# Shaping a minibinder against a GST-domain protein

A cysteine sits at the heart of this site, on a helix flanked by oily side chains and a neighbouring strand. It belongs to a GST N-terminal domain-containing protein from Pseudomonadota.

Target sequence: MATELGHKLTLEPIAASPVAPEPHPDLLAVNPLGKVPALQLPSGRVLYGSQVICRYLGQGTPFYPDGDAHWDAVTREALADGLVDAALLARYENHLRPEALRWSDWAKGQMAKVNRALDAMEATRPDAARFDIGDVATGCALGYLDFRYPEIDWRGQYPHLQAFAGIIFARDSFRDTVPA

Starting binder, 73 residues: DDDDDDDEDERRLRKLFFLIIFFKFPILIRDDDDDDVDIDELLEAFAEVLERKFPDDPMARAMLRFIRDDDDD

Folding the sequences together gives this model.
């Protein structure tokens, strides 16, 4: 139905496991991976992938600085996205895969990536005053951990991340979005 | 020049980035001839999707509050 395709933003659930149901045919028509997000422009061009869509929307703004700062920002964005990807994979293994088929060492490997990413984020010292796309993505990753992994005490372990999150969560109303 | 407008646009764009990164923003198909993507229309479309498809999801409810908190600084 045309209205559902256009207005629905193609509400295919994010594929949560290797055994997820087949994507909706209309989503496959615009994204060969059958994944969200995808943004279709008035010209008919389709952008897919969070990093691609964000860059399109934010190019020419301070979120995407010039020169070496640009490559630093998008590399930190990739680190934050990779943290969330690893955390999602571990969550899928532990909650969606049938219990008899779960591979605990693989899930531990994913969480090891999360921990290494947190170490690296702490070392890069995210900056609420700079606040480029790398800082945005870092905040999103920390918010995701608060929501899905409340047992991870990253605030107690990472003082620069704690200070950063304290500023951005208060400033941008994230306090109401992220579970206490 | 447009200091207040730039700050408000930057705040709305930050909200949109968070939703795209966090929630895997769904496809939006426009039949309008508008040359530029309207950030407010994207935020409104995202809110409509969350209400309709994920009404009982705690994260979707939190994101709805985030999108609709227009009175924040």

Nothing here was measured: all structures and outcomes are computed predictions. Mutations are always in the binder, and each variant is built on, and compared with, the best design so far. Because mutations arrive in groups, their individual effects can only be inferred.

## 1. Positions 13, 22 and 28

Are Leu13Asn, Phe22Tyr and Leu28Arg likely to hurt the interaction? Yes, the prediction worsens, and no reliable pose emerges. Leu13 had rested against target Leu57 and Phe63, an oily patch that may suit polar asparagine poorly.

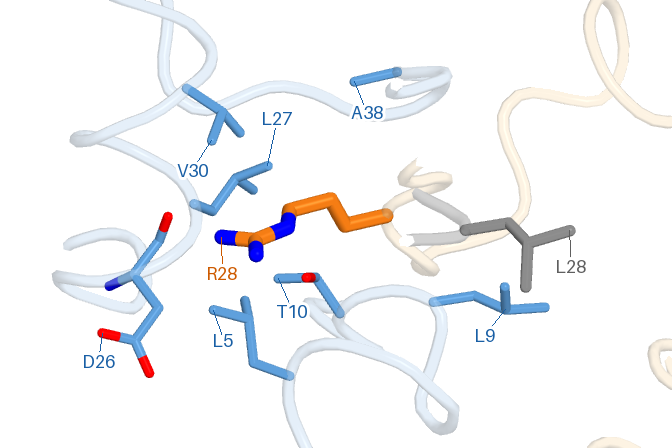
Leu28Arg, overlaid on the earlier pose near target Thr10, Asp26 and Ala38, with the old side chain gray, the new orange and the target blue. Each close-up shows one of several predicted models, with close polar atoms joined by dashes; only those that persist from model to model count as bonds in the text.

## 2. Positions 14, 17 and 32

How do Arg14Gly, Phe17Leu and Asp32Tyr affect recognition? Predicted recognition improves, and all three are kept. Glycine removes a positive charge near target Arg171, while the smaller Leu17 still reaches target Cys54 and Phe63. Unlike the aspartate, Tyr32 lies against target Leu9, Leu39, Tyr56 and Leu57. Less repulsion and more buried surface could both help.

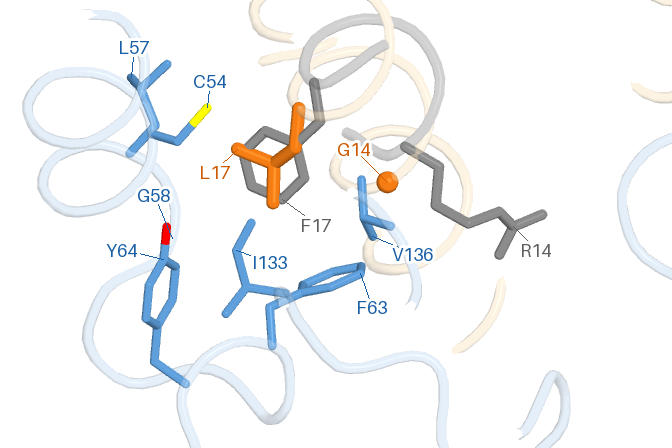
Phe17Leu and Arg14Gly with target Cys54, Leu57 and Phe63.

## 3. Positions 18 and 24

Is the Phe18Leu, Lys24His variant a stronger or weaker binder? Weaker, by prediction, with its placement uncertain. Lys24 only grazed the target, but Phe18 occupied a pocket among target Val136, Gly139, Cys140, Phe169 and Phe174. Leucine may underfill it.

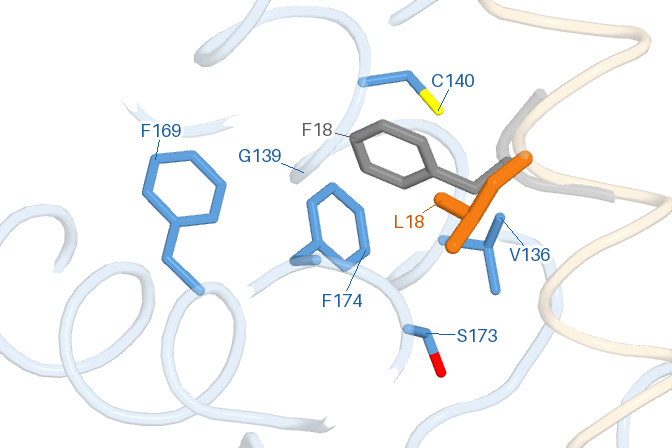
Phe18Leu with target Val136, Cys140, Phe169 and Phe174.

## 4. Positions 33, 36 and 37

Would Asp33Lys, Asp36Trp and Val37Trp harm the interaction? Yes, they are predicted to, and the model finds no dependable arrangement. In this loop, Asp33 touched target Pro42 and Val37 touched target Leu9. Tryptophan may be too bulky to replace the valine.

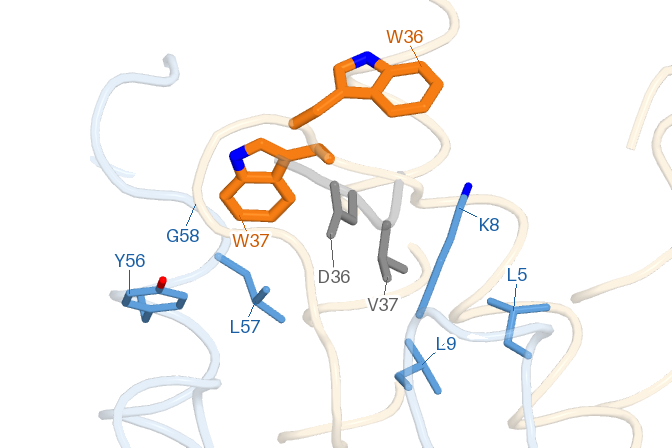
Val37Trp and Asp36Trp, overlaid on the earlier pose near target Leu9, Tyr56 and Leu57.

## 5. Positions 13, 18 and 25

What do Leu13Lys, Phe18Tyr and Phe25Gly do to recognition? Predicted recognition suffers badly, leaving no trustworthy pose. Phe25 made little contact. The likelier problems are a charge facing target Leu57 and Phe63, and a hydroxyl added in Phe18's hydrophobic pocket.

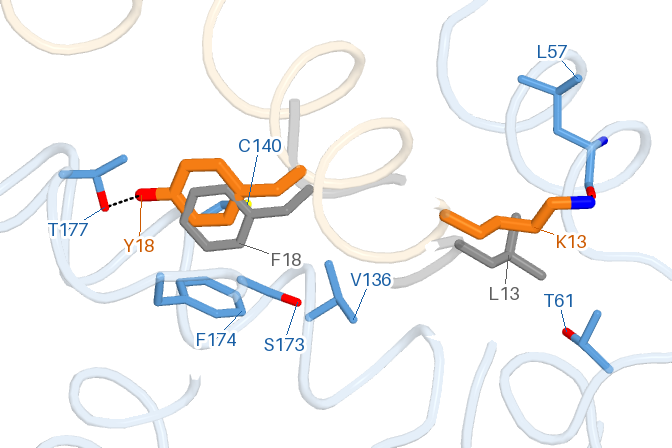
Phe18Tyr and Leu13Lys with target Leu57, Val136, Cys140 and Phe174.

## 6. Positions 17, 33, 45 and 65

Do Leu17Phe, Asp33Asn, Ala45Ile and Arg65Lys make a stronger or weaker binder? A weaker one is predicted, without a settled pose. Isoleucine might crowd target Leu11, which Ala45 touched. Phenylalanine fitted at 17 in the starting design, so its return is not an obvious explanation.

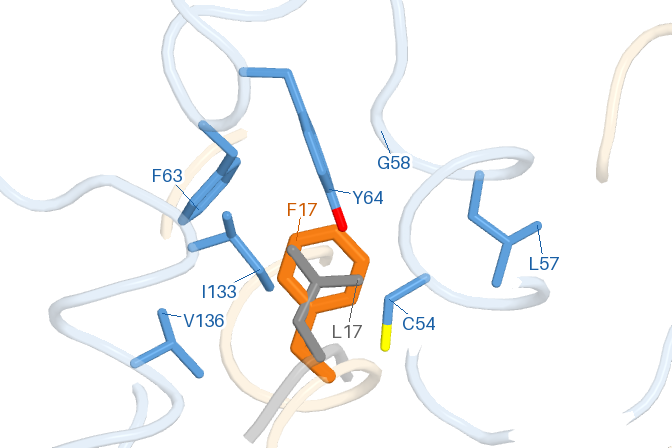
Leu17Phe with target Cys54, Phe63 and Ile133.

## 7. Positions 27, 48 and 66

Should Ile27Arg, Glu48Asp and Phe66Ile hurt the interaction? Yes, severely, according to the model, which cannot place the binder with confidence. Ile27 lay along target Leu11, Glu12 and Pro13, and Phe66 met target Phe174. Losing a strand-favoring residue or an aromatic contact could be responsible.

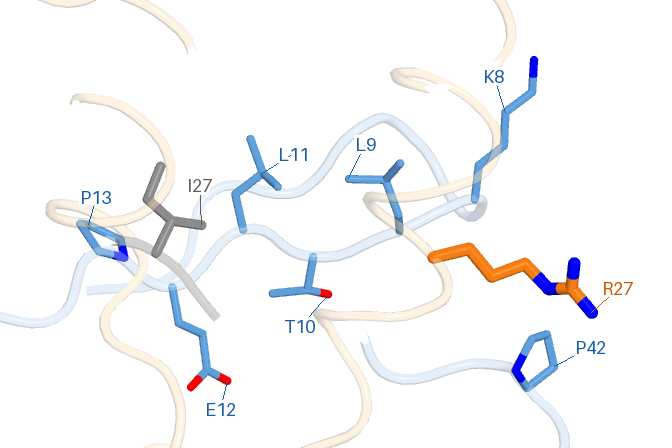
Ile27Arg, overlaid on the earlier pose near target Leu11, Glu12 and Pro13.

## 8. Positions 15, 18 and 33

How does recognition respond to Lys15Asn, Phe18Leu and Asp33Gly? It drops sharply in the prediction, and the pose becomes doubtful. Lys15 had no lasting contact, and Asp33 touched target Pro42. Phe18Leu has now lost in different company, strengthening the suspicion that its pocket needs the ring.

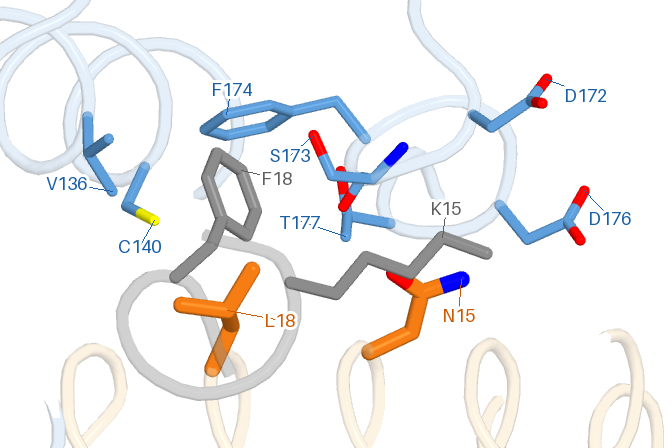
Phe18Leu and Lys15Asn with target Val136, Cys140 and Phe174.

## 9. Positions 17, 25, 36 and 37

Is binding stronger or weaker with Leu17Trp, Phe25Ile, Asp36Tyr and Val37Tyr? It is predicted to be much weaker, with no convincing pose. Large rings may not fit where Leu17 met target Cys54 and Phe63, or where Val37 met target Leu9.

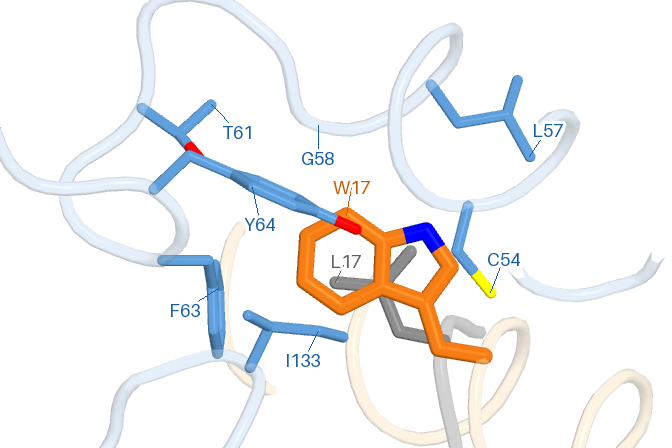
Leu17Trp with target Cys54, Leu57 and Phe63.

## 10. Positions 21, 27, 31 and 73

Are Ile21Lys, Ile27Val, Asp31Val and Asp73Asn likely to damage the interaction? No, they are predicted to help, and all are carried forward. Like isoleucine, Lys21 lies against target Cys54, Ala137 and Cys140, but it adds a hydrogen bond to target Ser50 and salt bridges to target Glu77 and Asp81. Lysine's oily stem and charged tip seem well matched to this pocket. Val31 gains contact with target Pro42, Val27 touches less than its predecessor, and Asn73 has no steady partner.

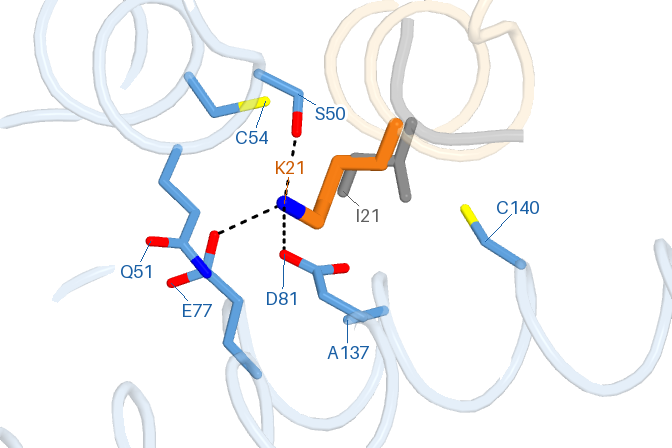
Ile21Lys with target Ser50, Cys54, Glu77 and Asp81.

## 11. Positions 13, 24 and 66

What is the effect of Leu13Pro, Lys24Gln and Phe66Leu on recognition? The model expects it to suffer greatly and offers no firm pose. Proline may disrupt the binder's first helix. Glutamine also gives up Lys24's salt bridge to target Asp85, and leucine replaces the ring that met target Phe174.

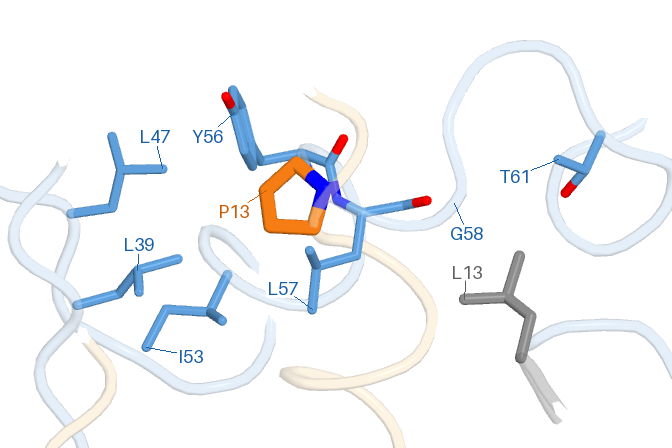
Leu13Pro, overlaid on the earlier pose near target Leu57 and Thr61.

## 12. Positions 10, 20 and 22

Is the Glu10Met, Ile20Lys, Phe22Ile variant stronger or weaker? Its predicted binding is far weaker and its position unresolved. Ile20 rested on target Ser50, Ile53 and Cys54, where a charge may be unwelcome. Isoleucine at 22 may not cover the surface that phenylalanine did, including target Gly143, Tyr144 and Phe147.

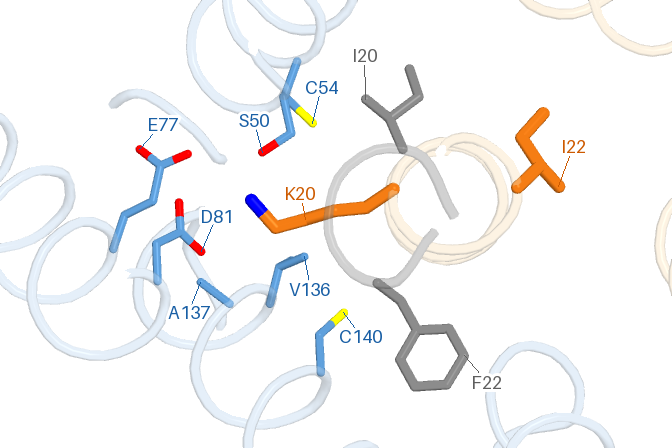
Ile20Lys and Phe22Ile with target Ser50, Cys54 and Cys140.

## 13. Positions 37 and 62

Could Val37Ile and Ala62Phe hurt the interaction? No, the prediction improves, and both stay. Ile37 retains contact with target Leu57 and adds target Leu39 and Leu41. Position 62 trades target Phe174 and Thr177 for target Phe147 and Phe169. Both plausibly fill spare hydrophobic space.

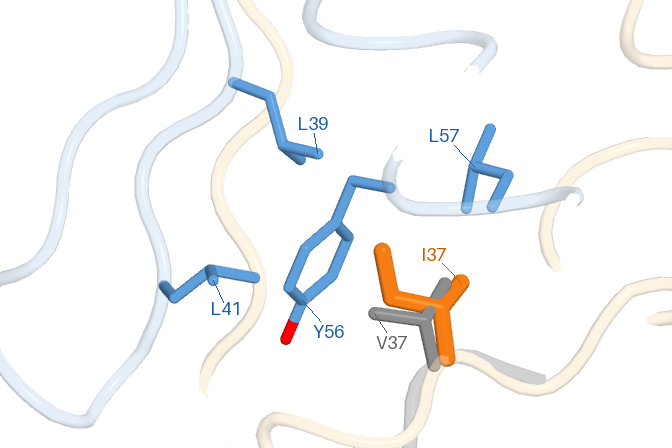
Val37Ile with target Leu39, Leu41 and Leu57.

## 14. Positions 24, 25 and 26

How do Lys24Gly, Phe25Gly and Pro26Asn change recognition? Predicted recognition improves, making this the best design so far. The salt bridge to target Asp85 disappears, while Asn26 preserves a backbone hydrogen bond to target Ile14. These contacts do not explain the gain; a more flexible turn may let the helix and strand settle better.

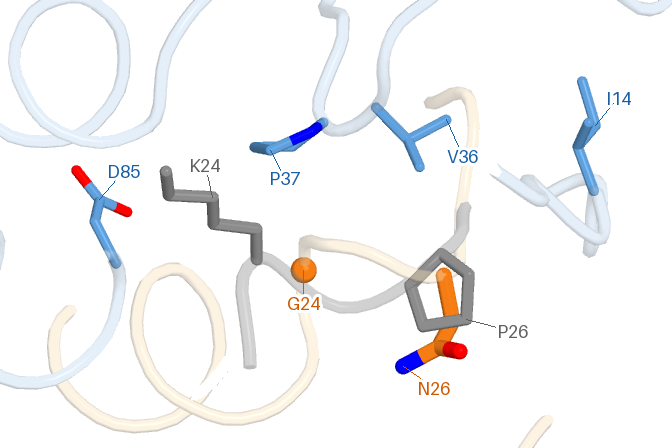
Pro26Asn and Lys24Gly with target Ile14, Val36, Pro37 and Asp85.

## 15. Positions 16, 20 and 29

Do Leu16Phe, Ile20Thr and Ile29Glu give stronger or weaker binding? Much weaker, the model predicts, with no credible pose. Glutamate brings charge to where Ile29 met target Leu11 and Leu39. Threonine offers target Ile53 less oily surface, and phenylalanine may crowd target Leu57.

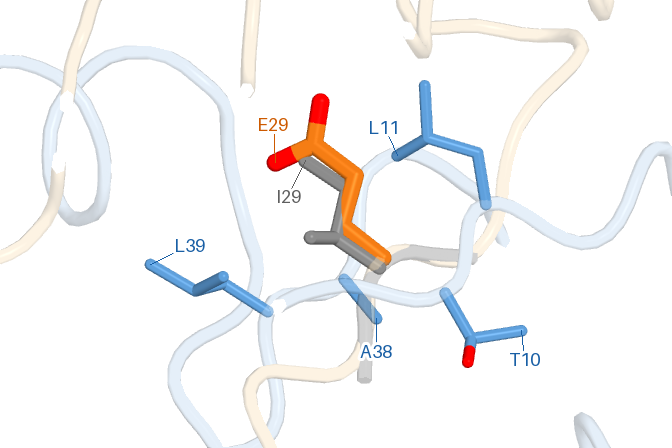
Ile29Glu with target Leu11, Ala38 and Leu39.

## 16. Positions 11, 27 and 32

Are Arg11Gln, Val27Met and Tyr32Val likely to set the interaction back? Yes, the prediction declines, although Gln11 removes a like charge near target Arg171. Met27 shifts contact from target Glu12 to Pro13. Val32 keeps a backbone bond to target Lys8 but loses tyrosine's contact with target His7 and hydrogen bond to target Thr10, a plausible cost.

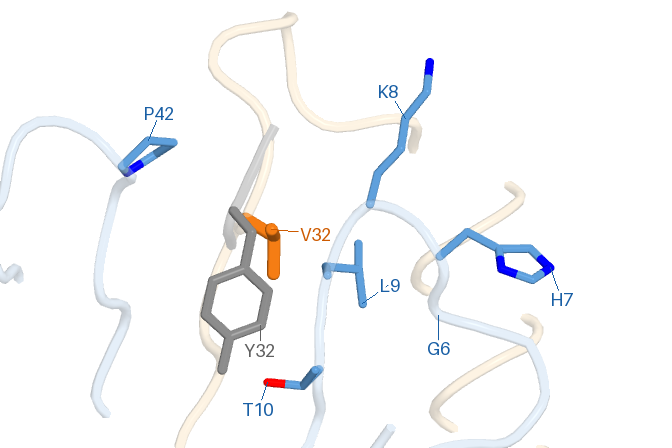
Tyr32Val with target His7, Lys8, Leu9 and Thr10.

## 17. Positions 18, 21 and 52

What happens to recognition with Phe18Asn, Lys21Leu and Arg52Gly? Predicted recognition suffers heavily. Asn18 keeps only target Cys140 from the pocket that phenylalanine filled. Leu21 still nestles against target Cys54 but forfeits the bonds to target Ser50, Glu77 and Asp81. Either loss could matter, whereas Arg52 hardly reached the target.

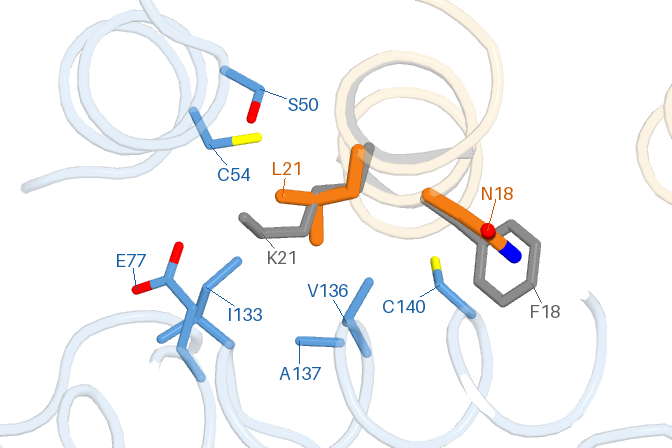
Lys21Leu and Phe18Asn with target Ser50, Glu77, Val136 and Cys140.

## 18. Positions 31, 48, 59 and 61

Is the Val31Phe, Glu48Leu, Met59Phe, Arg61Lys variant stronger or weaker? Far weaker, by prediction. Phe31 gains target Leu9 and Leu39 but loses target Leu41, and neighbouring Tyr32 loses its hydrogen bond to target Thr10. Leu48 meets target Thr3, and Phe59 retains target Phe147. The strand may be displaced, but the contacts do not account for so large a drop.

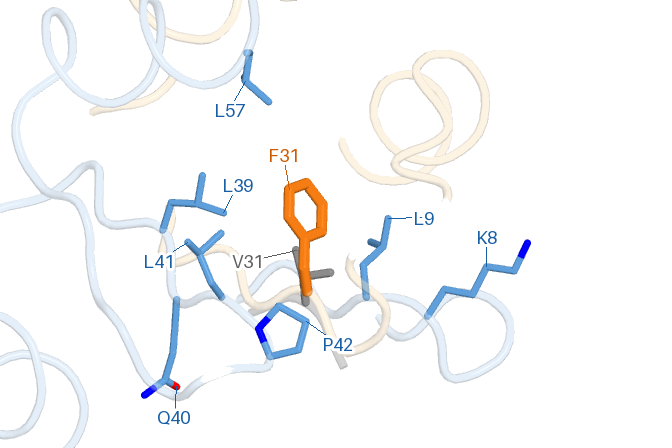
Val31Phe with target Leu9, Leu39, Leu41 and Pro42.

## What this target wants

The best design overall is variant 14, which also carries the mutations of variants 2, 10 and 13. It is predicted to be far better than the start, with a confidently modelled interface.

Final binder: DDDDDDDEDERRLGKLLFLIKFFGGNVLIRVYDDDDIDIDELLEAFAEVLERKFPDDPMARFMLRFIRDDDDN

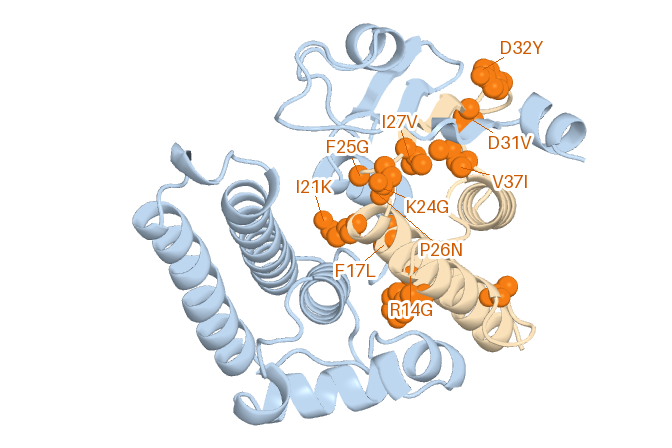
The final complex, with the target pale blue, the binder pale orange and side chains that differ from the start as orange spheres.

On the binder's first helix, the predictions favor hydrophobic Leu13, Leu16, Leu17 and Ile20 around target Cys54, Leu57 and Phe63, with Phe18 and Phe22 near target Cys140. Among these, Lys21 reaches the target's acidic Glu77 and Asp81.

Beyond the helix, they favor a glycine-rich turn, then a strand that hydrogen-bonds to the target's backbone. Compact, branched Val27, Ile29 and Val31 line that strand, followed by Tyr32 near target Thr10. Ile37 covers target leucines, and Phe62 meets target Phe147.

The predictions disfavor variants that replace Phe18, put polar residues at 13, 20 or 29, or place large rings at 17, 31 or 37. Each preference comes from mutations tried together and awaits an experimental test.